# Tuning a nanobody against a resolvase-type protein

The target was a protein annotated as containing a resolvase/invertase-type recombinase catalytic domain, and the sequence used may represent just one domain of it. The binder was a 120-residue nanobody (VHH).

Target sequence: MAGVGTFEKCRKQIESGIKRRLKEGHNYIALDLPYFTKSEQSETDTYLKQLEERGFKVEISHMDSSKYGKVYW

Starting nanobody: QVQLQESGGGLVQAGGSLRLSCAASGSTDGLGSMGWYRQAPGKEREQVAGITSFGRTNYADSVKGRFTISRDNDTVYLQMNSLKPEDTAVYYCAATFQLGFVSESEYAYWGQGTQVTVSS

This is the structural model for those sequences.
């Protein structure tokens, strides 16, 4: 439950951010992808794949144990 | 629209401390990364610190260990300790709806700035 709560917070922020950035006429958003537990990482990877299935282009960069991302549309 | 208002600037002797605040108002739901920049007379504006919605922070090398950025919802703070004359500048608050760290040109919203003057 705790790990699911952290992922859900991340997902909600990404969805809200995409909506706002689209409304303002932008075509990408930078993501903060903090270090997650292995289960949260799996949920995050699944969500990012779902974004791609929805037509977004997702770019992920790895640095040490952190992930940085961008989502384009 | 988002409006940013800085406060807490002033005159302080070297070695002293100041705490800057920046409150965001307007259409702020989902506001993402925020940061502090500074510009001294005749110099280019430079990043001081940034903070994401998840609380991840970064700092310019020149302020590491002396300054601390923190945030409470859409209000961002900069605690400045061990101030030096070279910290004298106008300090600007900046914000974006992007969620990760971004470059200066990618911050959409800027405050008017608050003057910090550090005397020797």

The site on the target combined a helical face (including Gln13, Ile14, Arg20, Arg21 and Glu24), a strand from Tyr28 to Ala30, and the loop after it, which carried Leu31, Asp32 and Pro34. The starting nanobody met the loop with CDR2, met the helix and strand with CDR3, and reached target Arg20 with CDR1. Numbering here is sequential along each chain and follows no antibody scheme.

Nothing was measured in a lab: all structures and effects on binding were computed. A script chose the substitutions and applied them to the best design so far, called the parent, which was replaced only when a variant was predicted to beat it.

## 1. Phe97→Gln

With the starting design as the baseline, Phe97→Gln sharply lowered predicted affinity. In CDR3, Phe97 had rested against target Arg20, but the variant could not be placed reliably on the target. An aromatic ring offers arginine a broad, flat surface, which a flexible amide probably could not replace.

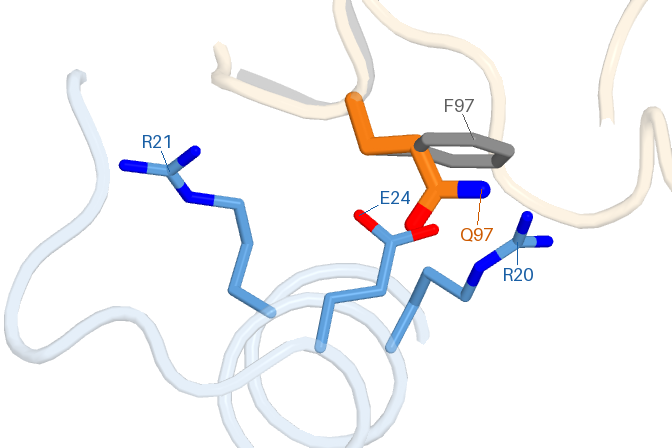
Phe97→Gln overlaid on the parent's pose near target Arg20, Arg21 and Glu24, with the old side chain gray, the new one orange and target residues blue. Each close-up shows one of several predicted models, with close polar atoms joined by dashes; the description keeps to bonds found in a majority of the models.

## 2. Phe54→Asp

Next came Phe54→Asp, and the result was modelled as a far looser binder than the parent. The CDR2 ring had lain against target Lys9, Cys10 and Pro34. No trustworthy complex emerged with aspartate, so the cause is uncertain, but a negative charge near target Asp32 may have been repelled.

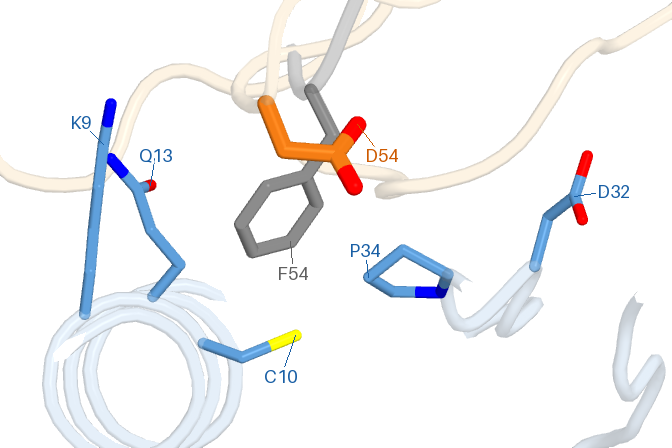
Phe54→Asp among target Lys9, Cys10, Asp32 and Pro34.

## 3. Leu99→Phe + Tyr109→Lys

Leu99→Phe + Tyr109→Lys made predicted binding weaker. The binder's Leu99 had nestled among target Gln13, Ile14, Ile29 and Leu31. Phenylalanine kept the backbone hydrogen bond to target Ala30 and reached Gly17, but lost Ile14 and Leu31. Further along CDR3, lysine gave up the tyrosine's hydrogen bond to target Glu24. Either change could have been responsible.

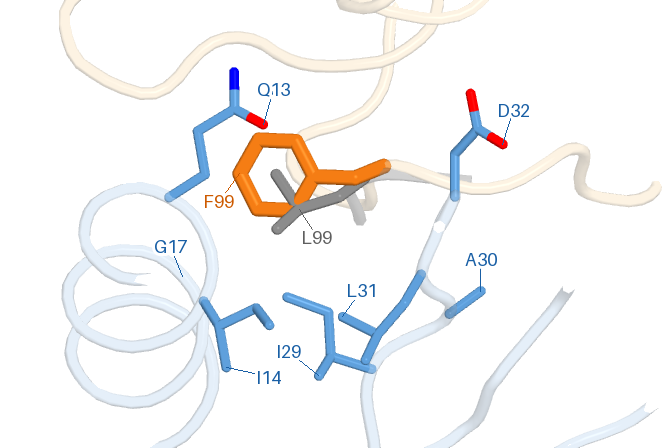
Leu99→Phe with target Gln13, Ile14, Gly17, Ile29 and Leu31.

## 4. Phe54→Asn

According to the prediction, Phe54→Asn made the binder better at holding the target. The ring's packing gave way to hydrogen bonds with both the backbone and side chain of target Asp32, although binder Arg56 lost its bond to target Ser66. Asparagine resembles aspartate in size but is neutral and can donate hydrogen bonds, which plausibly explains their opposite results beside an acidic residue. This variant became the parent.

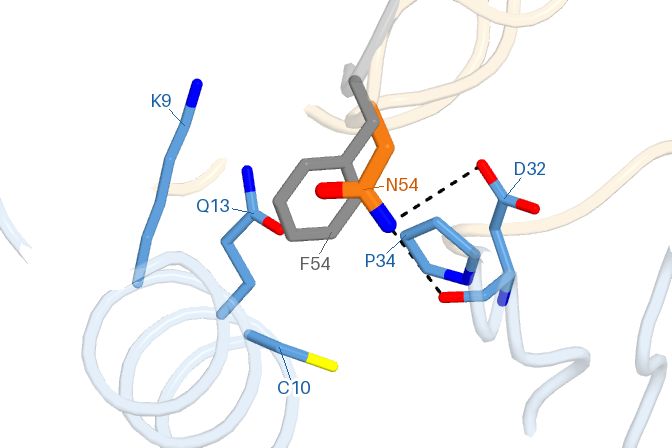
Phe54→Asn beside target Gln13, Asp32 and Pro34.

## 5. Gln98→Asn

Relative to the new parent, Gln98→Asn lowered computed affinity. The shorter CDR3 amide kept its hydrogen bond to the backbone of target Ala30 and formed one with Arg21, but no longer lay against Arg21 or Ile29. Binder Asn54 also lost its packing against target Asp32. In this setting, the lost packing apparently outweighed the added bond.

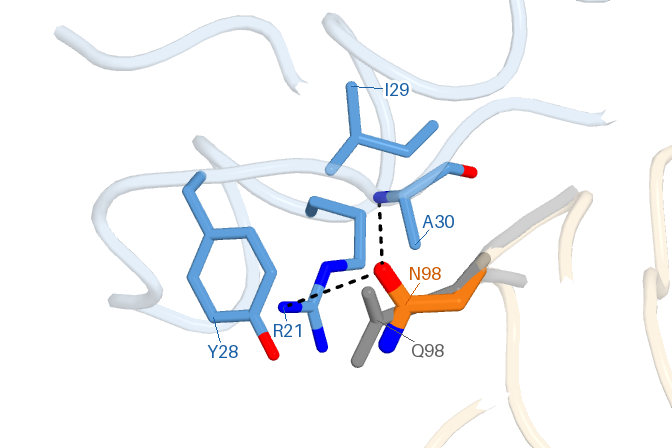
Gln98→Asn with target Arg21, Tyr28, Ile29 and Ala30.

## 6. Gly100→Ala + Val102→Gln

The pair Gly100→Ala + Val102→Gln gave a looser predicted binder than the parent. Alanine preserved glycine's backbone bond to target Ala30 and added contacts with Ala30, Leu31, Asp32 and Tyr68, while binder position 102 only grazed the target before and after. However, binder Gln98 shifted its packing from target Ile29 and Ala30 to Tyr28. The extra methyl may have nudged CDR3 out of place, though the two substitutions were not separated.

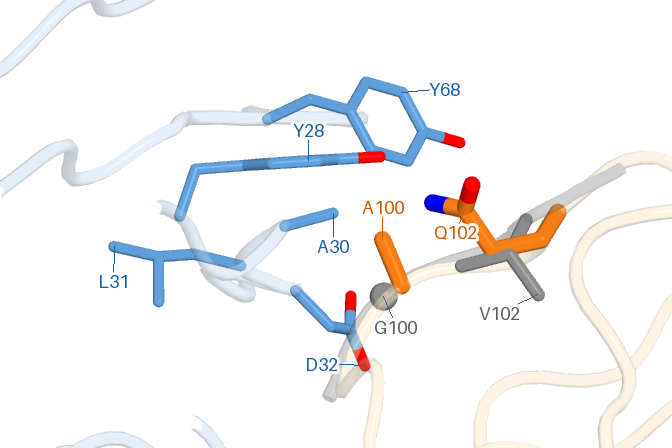
Gly100→Ala + Val102→Gln near target Tyr28, Ala30, Leu31, Asp32 and Tyr68.

## 7. Arg56→Met + Ala108→Asp

Arg56→Met + Ala108→Asp made modelled binding stronger. In CDR2, methionine surrendered arginine's salt bridge with target Asp32 and merely brushed that residue. In CDR3, aspartate formed a salt bridge with target Arg21, where alanine had made no lasting contact. The new bridge is an appealing explanation, but neither substitution was tried alone. Both were carried forward.

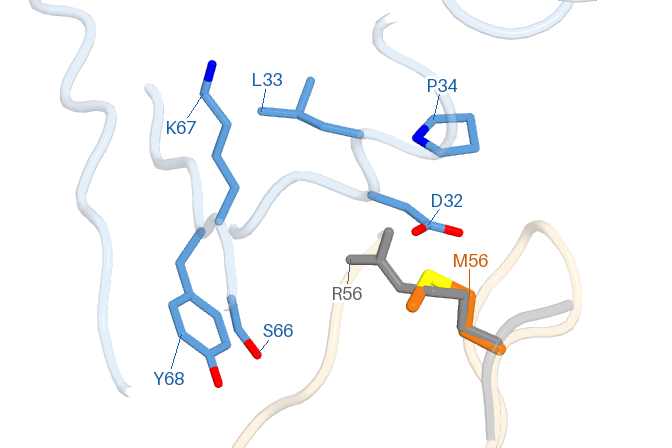
Arg56→Met near target Asp32, Leu33, Pro34 and Ser66.

## 8. Gln98→Asn + Glu106→Asp

By the prediction, Gln98→Asn + Glu106→Asp left the binder about as good at holding the target as before. Binder Asn98 retained target Arg21 and Ala30 but lost Ile29, and the shorter acid at 106 still hydrogen-bonded to target Tyr28. Binder Asp108 gained a bond to target His26 while coming close to the like-charged Glu24. Gains and losses seemed to cancel, and the parent stayed.

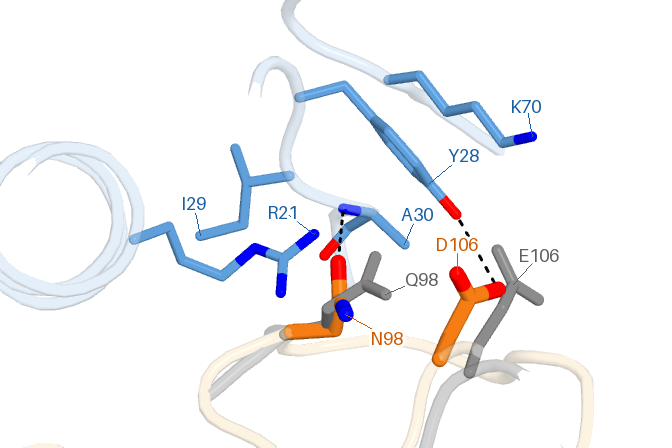
Gln98→Asn + Glu106→Asp with target Arg21, Tyr28, Ala30 and Lys70.

## 9. Asn54→Phe

Against the same parent, the reversal Asn54→Phe kept predicted affinity near baseline. The binder exchanged hydrogen bonds to target Gln13 and Asp32 for ring contacts with Cys10, Gln13, Leu33 and Pro34. Its Thr52 let go of target Asp32, while its Ser53 bonded to target Gln13 and its Met56 settled against target Asp32 and Pro34. With methionine now at 56, CDR2 seemed to have two comparable ways to sit. Asparagine was retained.

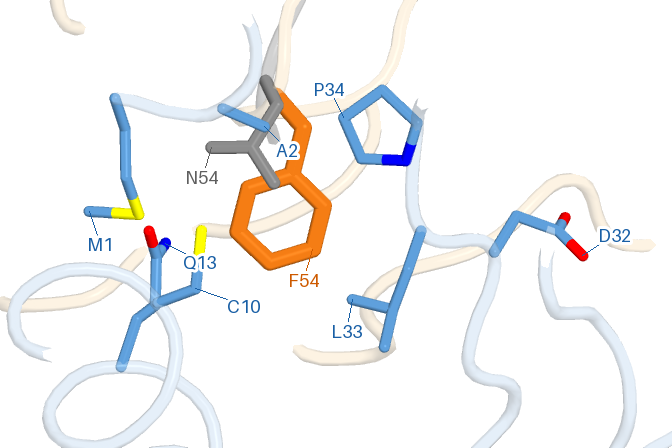
Asn54→Phe among target Cys10, Gln13, Asp32, Leu33 and Pro34.

## 10. Gln98→Asn

Gln98→Asn was then evaluated alone on this parent, and the result was a tighter predicted binder. Asparagine lost target Ile29 but hydrogen-bonded to Arg21 and the Ala30 backbone, staying snug against both residues. Binder Asp108 again gained a bond to target His26 and approached Glu24.

The same substitution had hurt in variant 5, before Met56 and Asp108 joined the binder. Perhaps Asp108 held target Arg21 where the shorter amide could use it. The comparison also suggests that Glu106→Asp had cancelled the benefit in variant 8. The design with Asn98 became the parent.

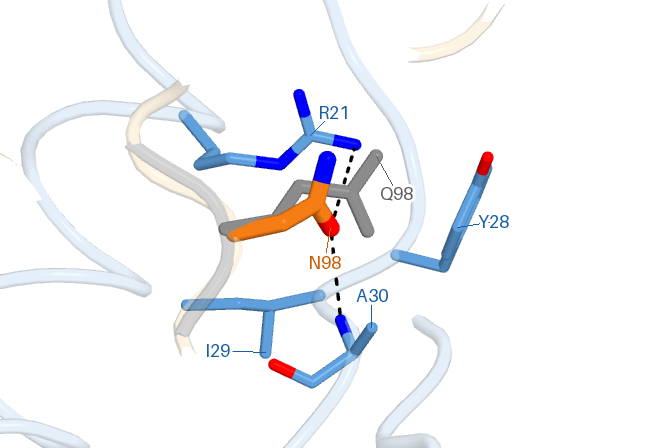
Gln98→Asn beside target Arg21, Tyr28, Ile29 and Ala30.

## 11. Gly100→Asn

Gly100→Asn made computed binding much weaker. Asparagine pressed against target Ala30, Leu31, Asp32 and Tyr68 and bonded to the Leu31 backbone, but glycine's backbone bond to Ala30 disappeared. Binder Thr52 lost its hold on target Asp32, and binder Asn54 lost its backbone bond to the same residue. Together with variant 6, this suggests there was little room for a side chain here.

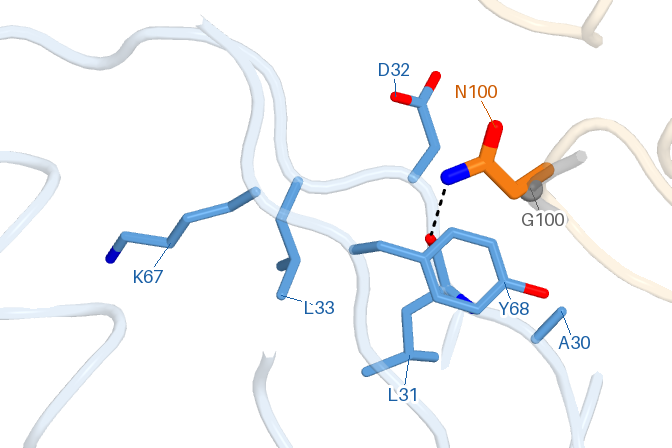
Gly100→Asn with target Ala30, Leu31, Asp32 and Tyr68.

## 12. Asp29→Ile + Leu99→Tyr

According to the prediction, Asp29→Ile + Leu99→Tyr made the binder far worse at holding the target, and no dependable binding arrangement was found. The binder's Asp29, in CDR1, had only skimmed target Arg20, whereas its Leu99 had occupied a largely hydrophobic patch. A bulky, polar-tipped ring there is the likelier culprit, though the CDR1 change cannot be cleared.

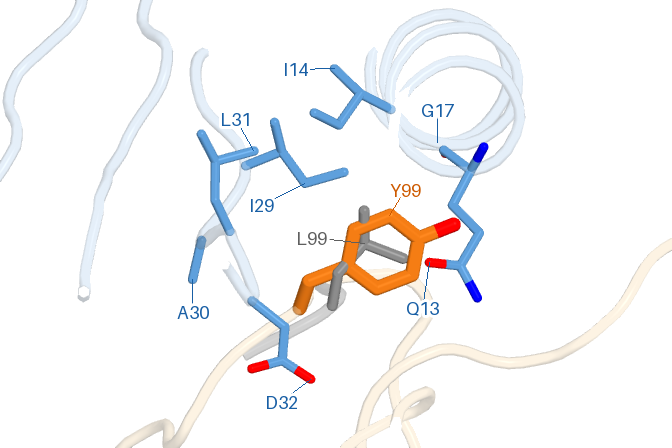
Leu99→Tyr overlaid on the parent's pose among target Gln13, Ile14, Ile29 and Leu31.

## 13. Gly55→His + Phe97→Tyr

Compared with the parent, Gly55→His + Phe97→Tyr lowered expected affinity. Histidine found no stable partner where glycine had brushed target Asp32. Tyrosine stayed against target Arg20 and Arg21 and also reached Glu24. Elsewhere, binder Ser53 gained a bond to target Gln13, but the backbones of binder Ser27 and Asn54 lost theirs to target Arg20 and Asp32, respectively. Those losses may have mattered, and either substitution could have caused them.

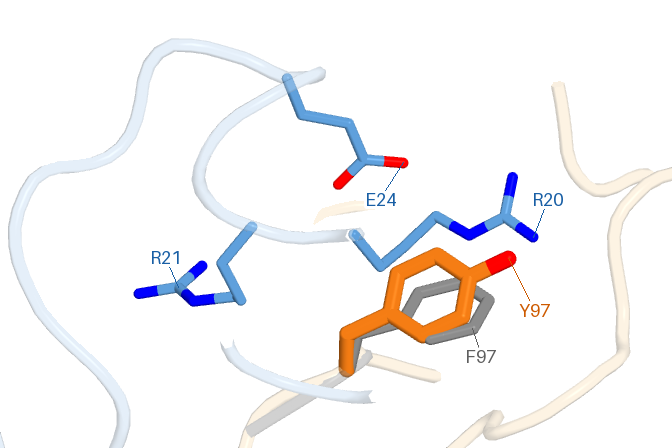
Phe97→Tyr beside target Arg20, Arg21 and Glu24.

## 14. Leu99→Gln

The next variant, Leu99→Gln, was modelled as a looser binder than the parent. Glutamine preserved most of leucine's contacts and added a hydrogen bond to the backbone of target Gln13, but lost Ile14. Binder Asn54 also lost its bond to target Gln13. The new bond probably did not repay the cost of moving an amide from water into greasy surroundings.

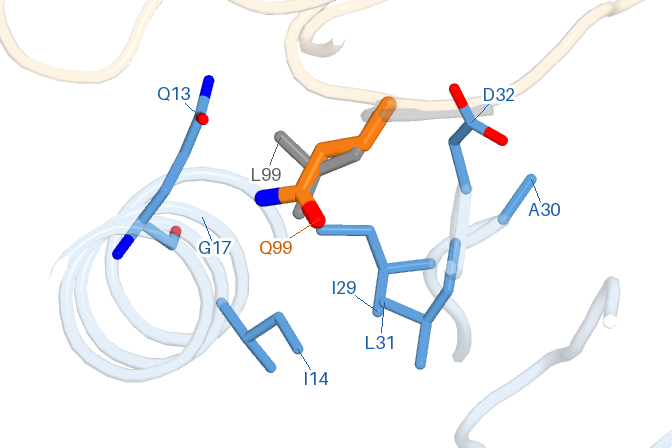
Leu99→Gln among target Gln13, Ile14, Ile29 and Leu31.

## 15. Glu106→Phe

Glu106→Phe made predicted binding far weaker. In the parent, this CDR3 glutamate lay against target Tyr28, hydrogen-bonded to it and formed a salt bridge with Lys70. The variant's position on the target was too uncertain to interpret, but phenylalanine can supply neither polar interaction, which likely explains the drop.

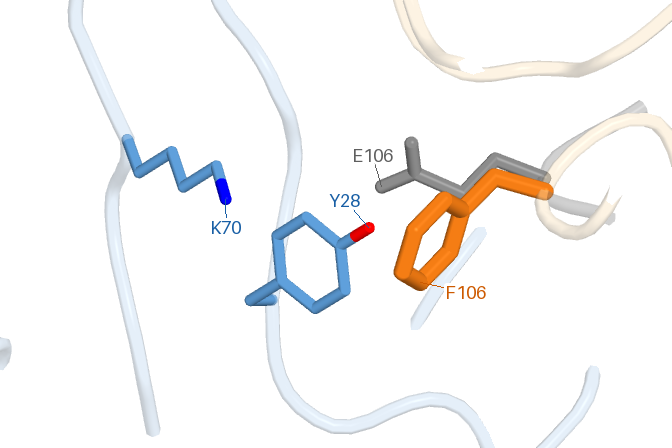
Glu106→Phe with target Tyr28 and Lys70.

## 16. Tyr109→His

In the model, Tyr109→His left the binder worse at holding the target. Tyrosine had hydrogen-bonded to target Glu24, which histidine scarcely reached. Lysine had missed the same bond in variant 3, suggesting that tyrosine's long, rigid side chain placed its donor particularly well.

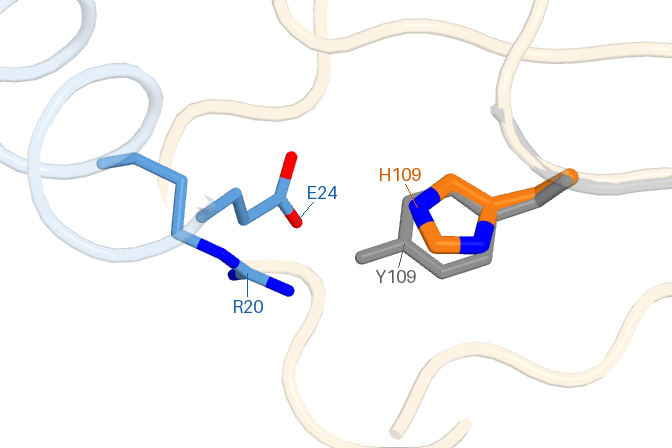
Tyr109→His near target Arg20 and Glu24.

## 17. Asp108→Thr

With the parent as the baseline, Asp108→Thr reduced predicted affinity. Threonine removed a negative charge near target Glu24, but left only glancing contacts in place of the salt bridge to Arg21 and the hydrogen bond to His26. Those attractions were apparently worth more than the repulsion cost.

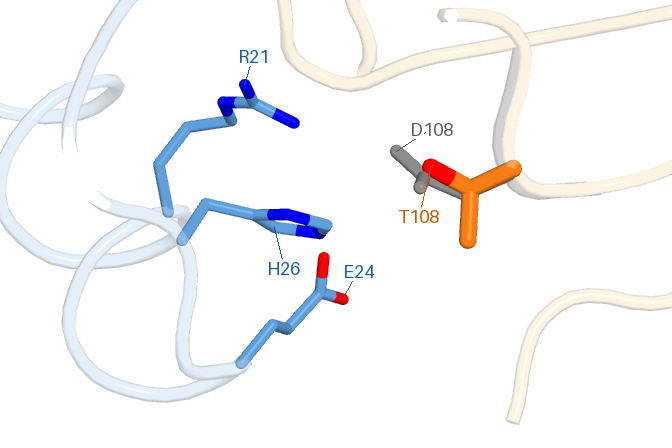
Asp108→Thr with target Arg21, Glu24 and His26.

## 18. Asp108→Gln

At the same position, Asp108→Gln produced a looser computed binder than the parent. Glutamine hydrogen-bonded to target Arg21, Glu24 and His26, yet as a neutral residue it could not form the salt bridge. Alongside the threonine result, this points to the charge itself as the valuable feature.

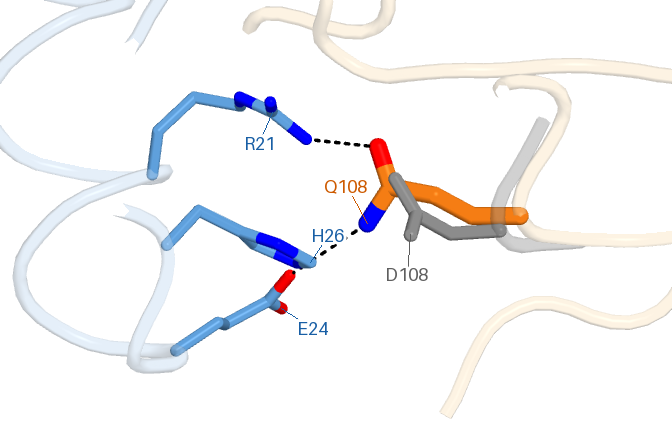
Asp108→Gln beside target Arg21, Glu24 and His26.

## 19. Asn98→Leu + Leu99→Val

Asn98→Leu + Leu99→Val made modelled binding much weaker and yielded no reliable complex. A leucine side chain could not reproduce asparagine's hydrogen bonds to target Arg21 and Ala30, and valine may have been too short to span target Ile14, Ile29 and Leu31. Their separate shares of the loss are unknown.

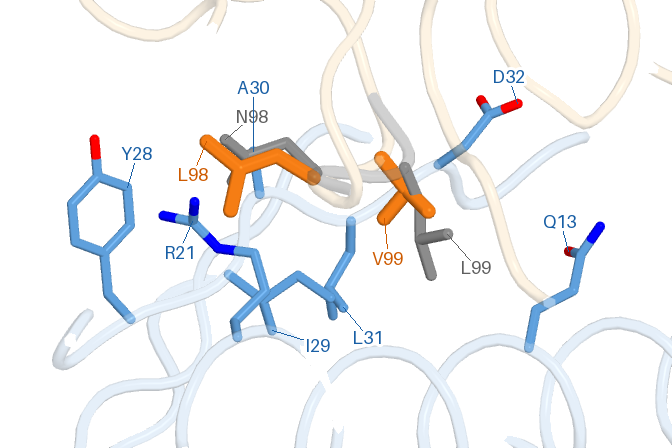
Asn98→Leu + Leu99→Val overlaid on the parent's pose near target Gln13, Arg21, Ile29, Ala30 and Leu31.

## The resulting design

The best design overall was variant 10, carrying Phe54→Asn + Arg56→Met + Gln98→Asn + Ala108→Asp. It was predicted to bind far better than the starting nanobody, and its interface was modelled with confidence.

Final nanobody: QVQLQESGGGLVQAGGSLRLSCAASGSTDGLGSMGWYRQAPGKEREQVAGITSNGMTNYADSVKGRFTISRDNDTVYLQMNSLKPEDTAVYYCAATFNLGFVSESEYDYWGQGTQVTVSS

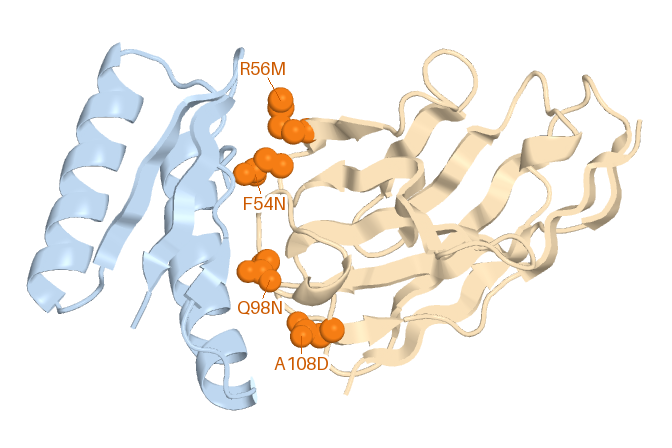
The whole final complex, with the target pale blue, the binder pale orange and the side chains that differ from the start shown as orange spheres.

## What this target wants from a binder

The predictions favored a CDR3 whose backbone paired with target Ala30 through binder positions 99 and 100. Leucine suited 99, facing target Ile14, Ile29 and Leu31, and glycine suited 100. Beside them, the preferred residues were phenylalanine at 97, against target Arg20 and Arg21, and an amide at 98, where asparagine won only once the binder had Met56 and Asp108.

Around that core, the models favored well-matched polar groups: glutamate at 106 for target Tyr28 and Lys70, aspartate at 108 for target Arg21 and His26, and tyrosine at 109 for target Glu24. In CDR2, the neutral hydrogen-bond donors Thr52 and Asn54 suited target Asp32, although phenylalanine at 54 did about as well alongside binder Met56.

The predictions argued against aspartate at 54, glutamine at 97 or 99, a side chain at 100, and removing the negative charge at 106 or 108. Rings and valine at 99 also fared poorly, though only in paired substitutions. Extra contacts alone were a poor guide, since several variants gained them while losing packing, a backbone bond or a salt bridge, and were predicted to bind more weakly.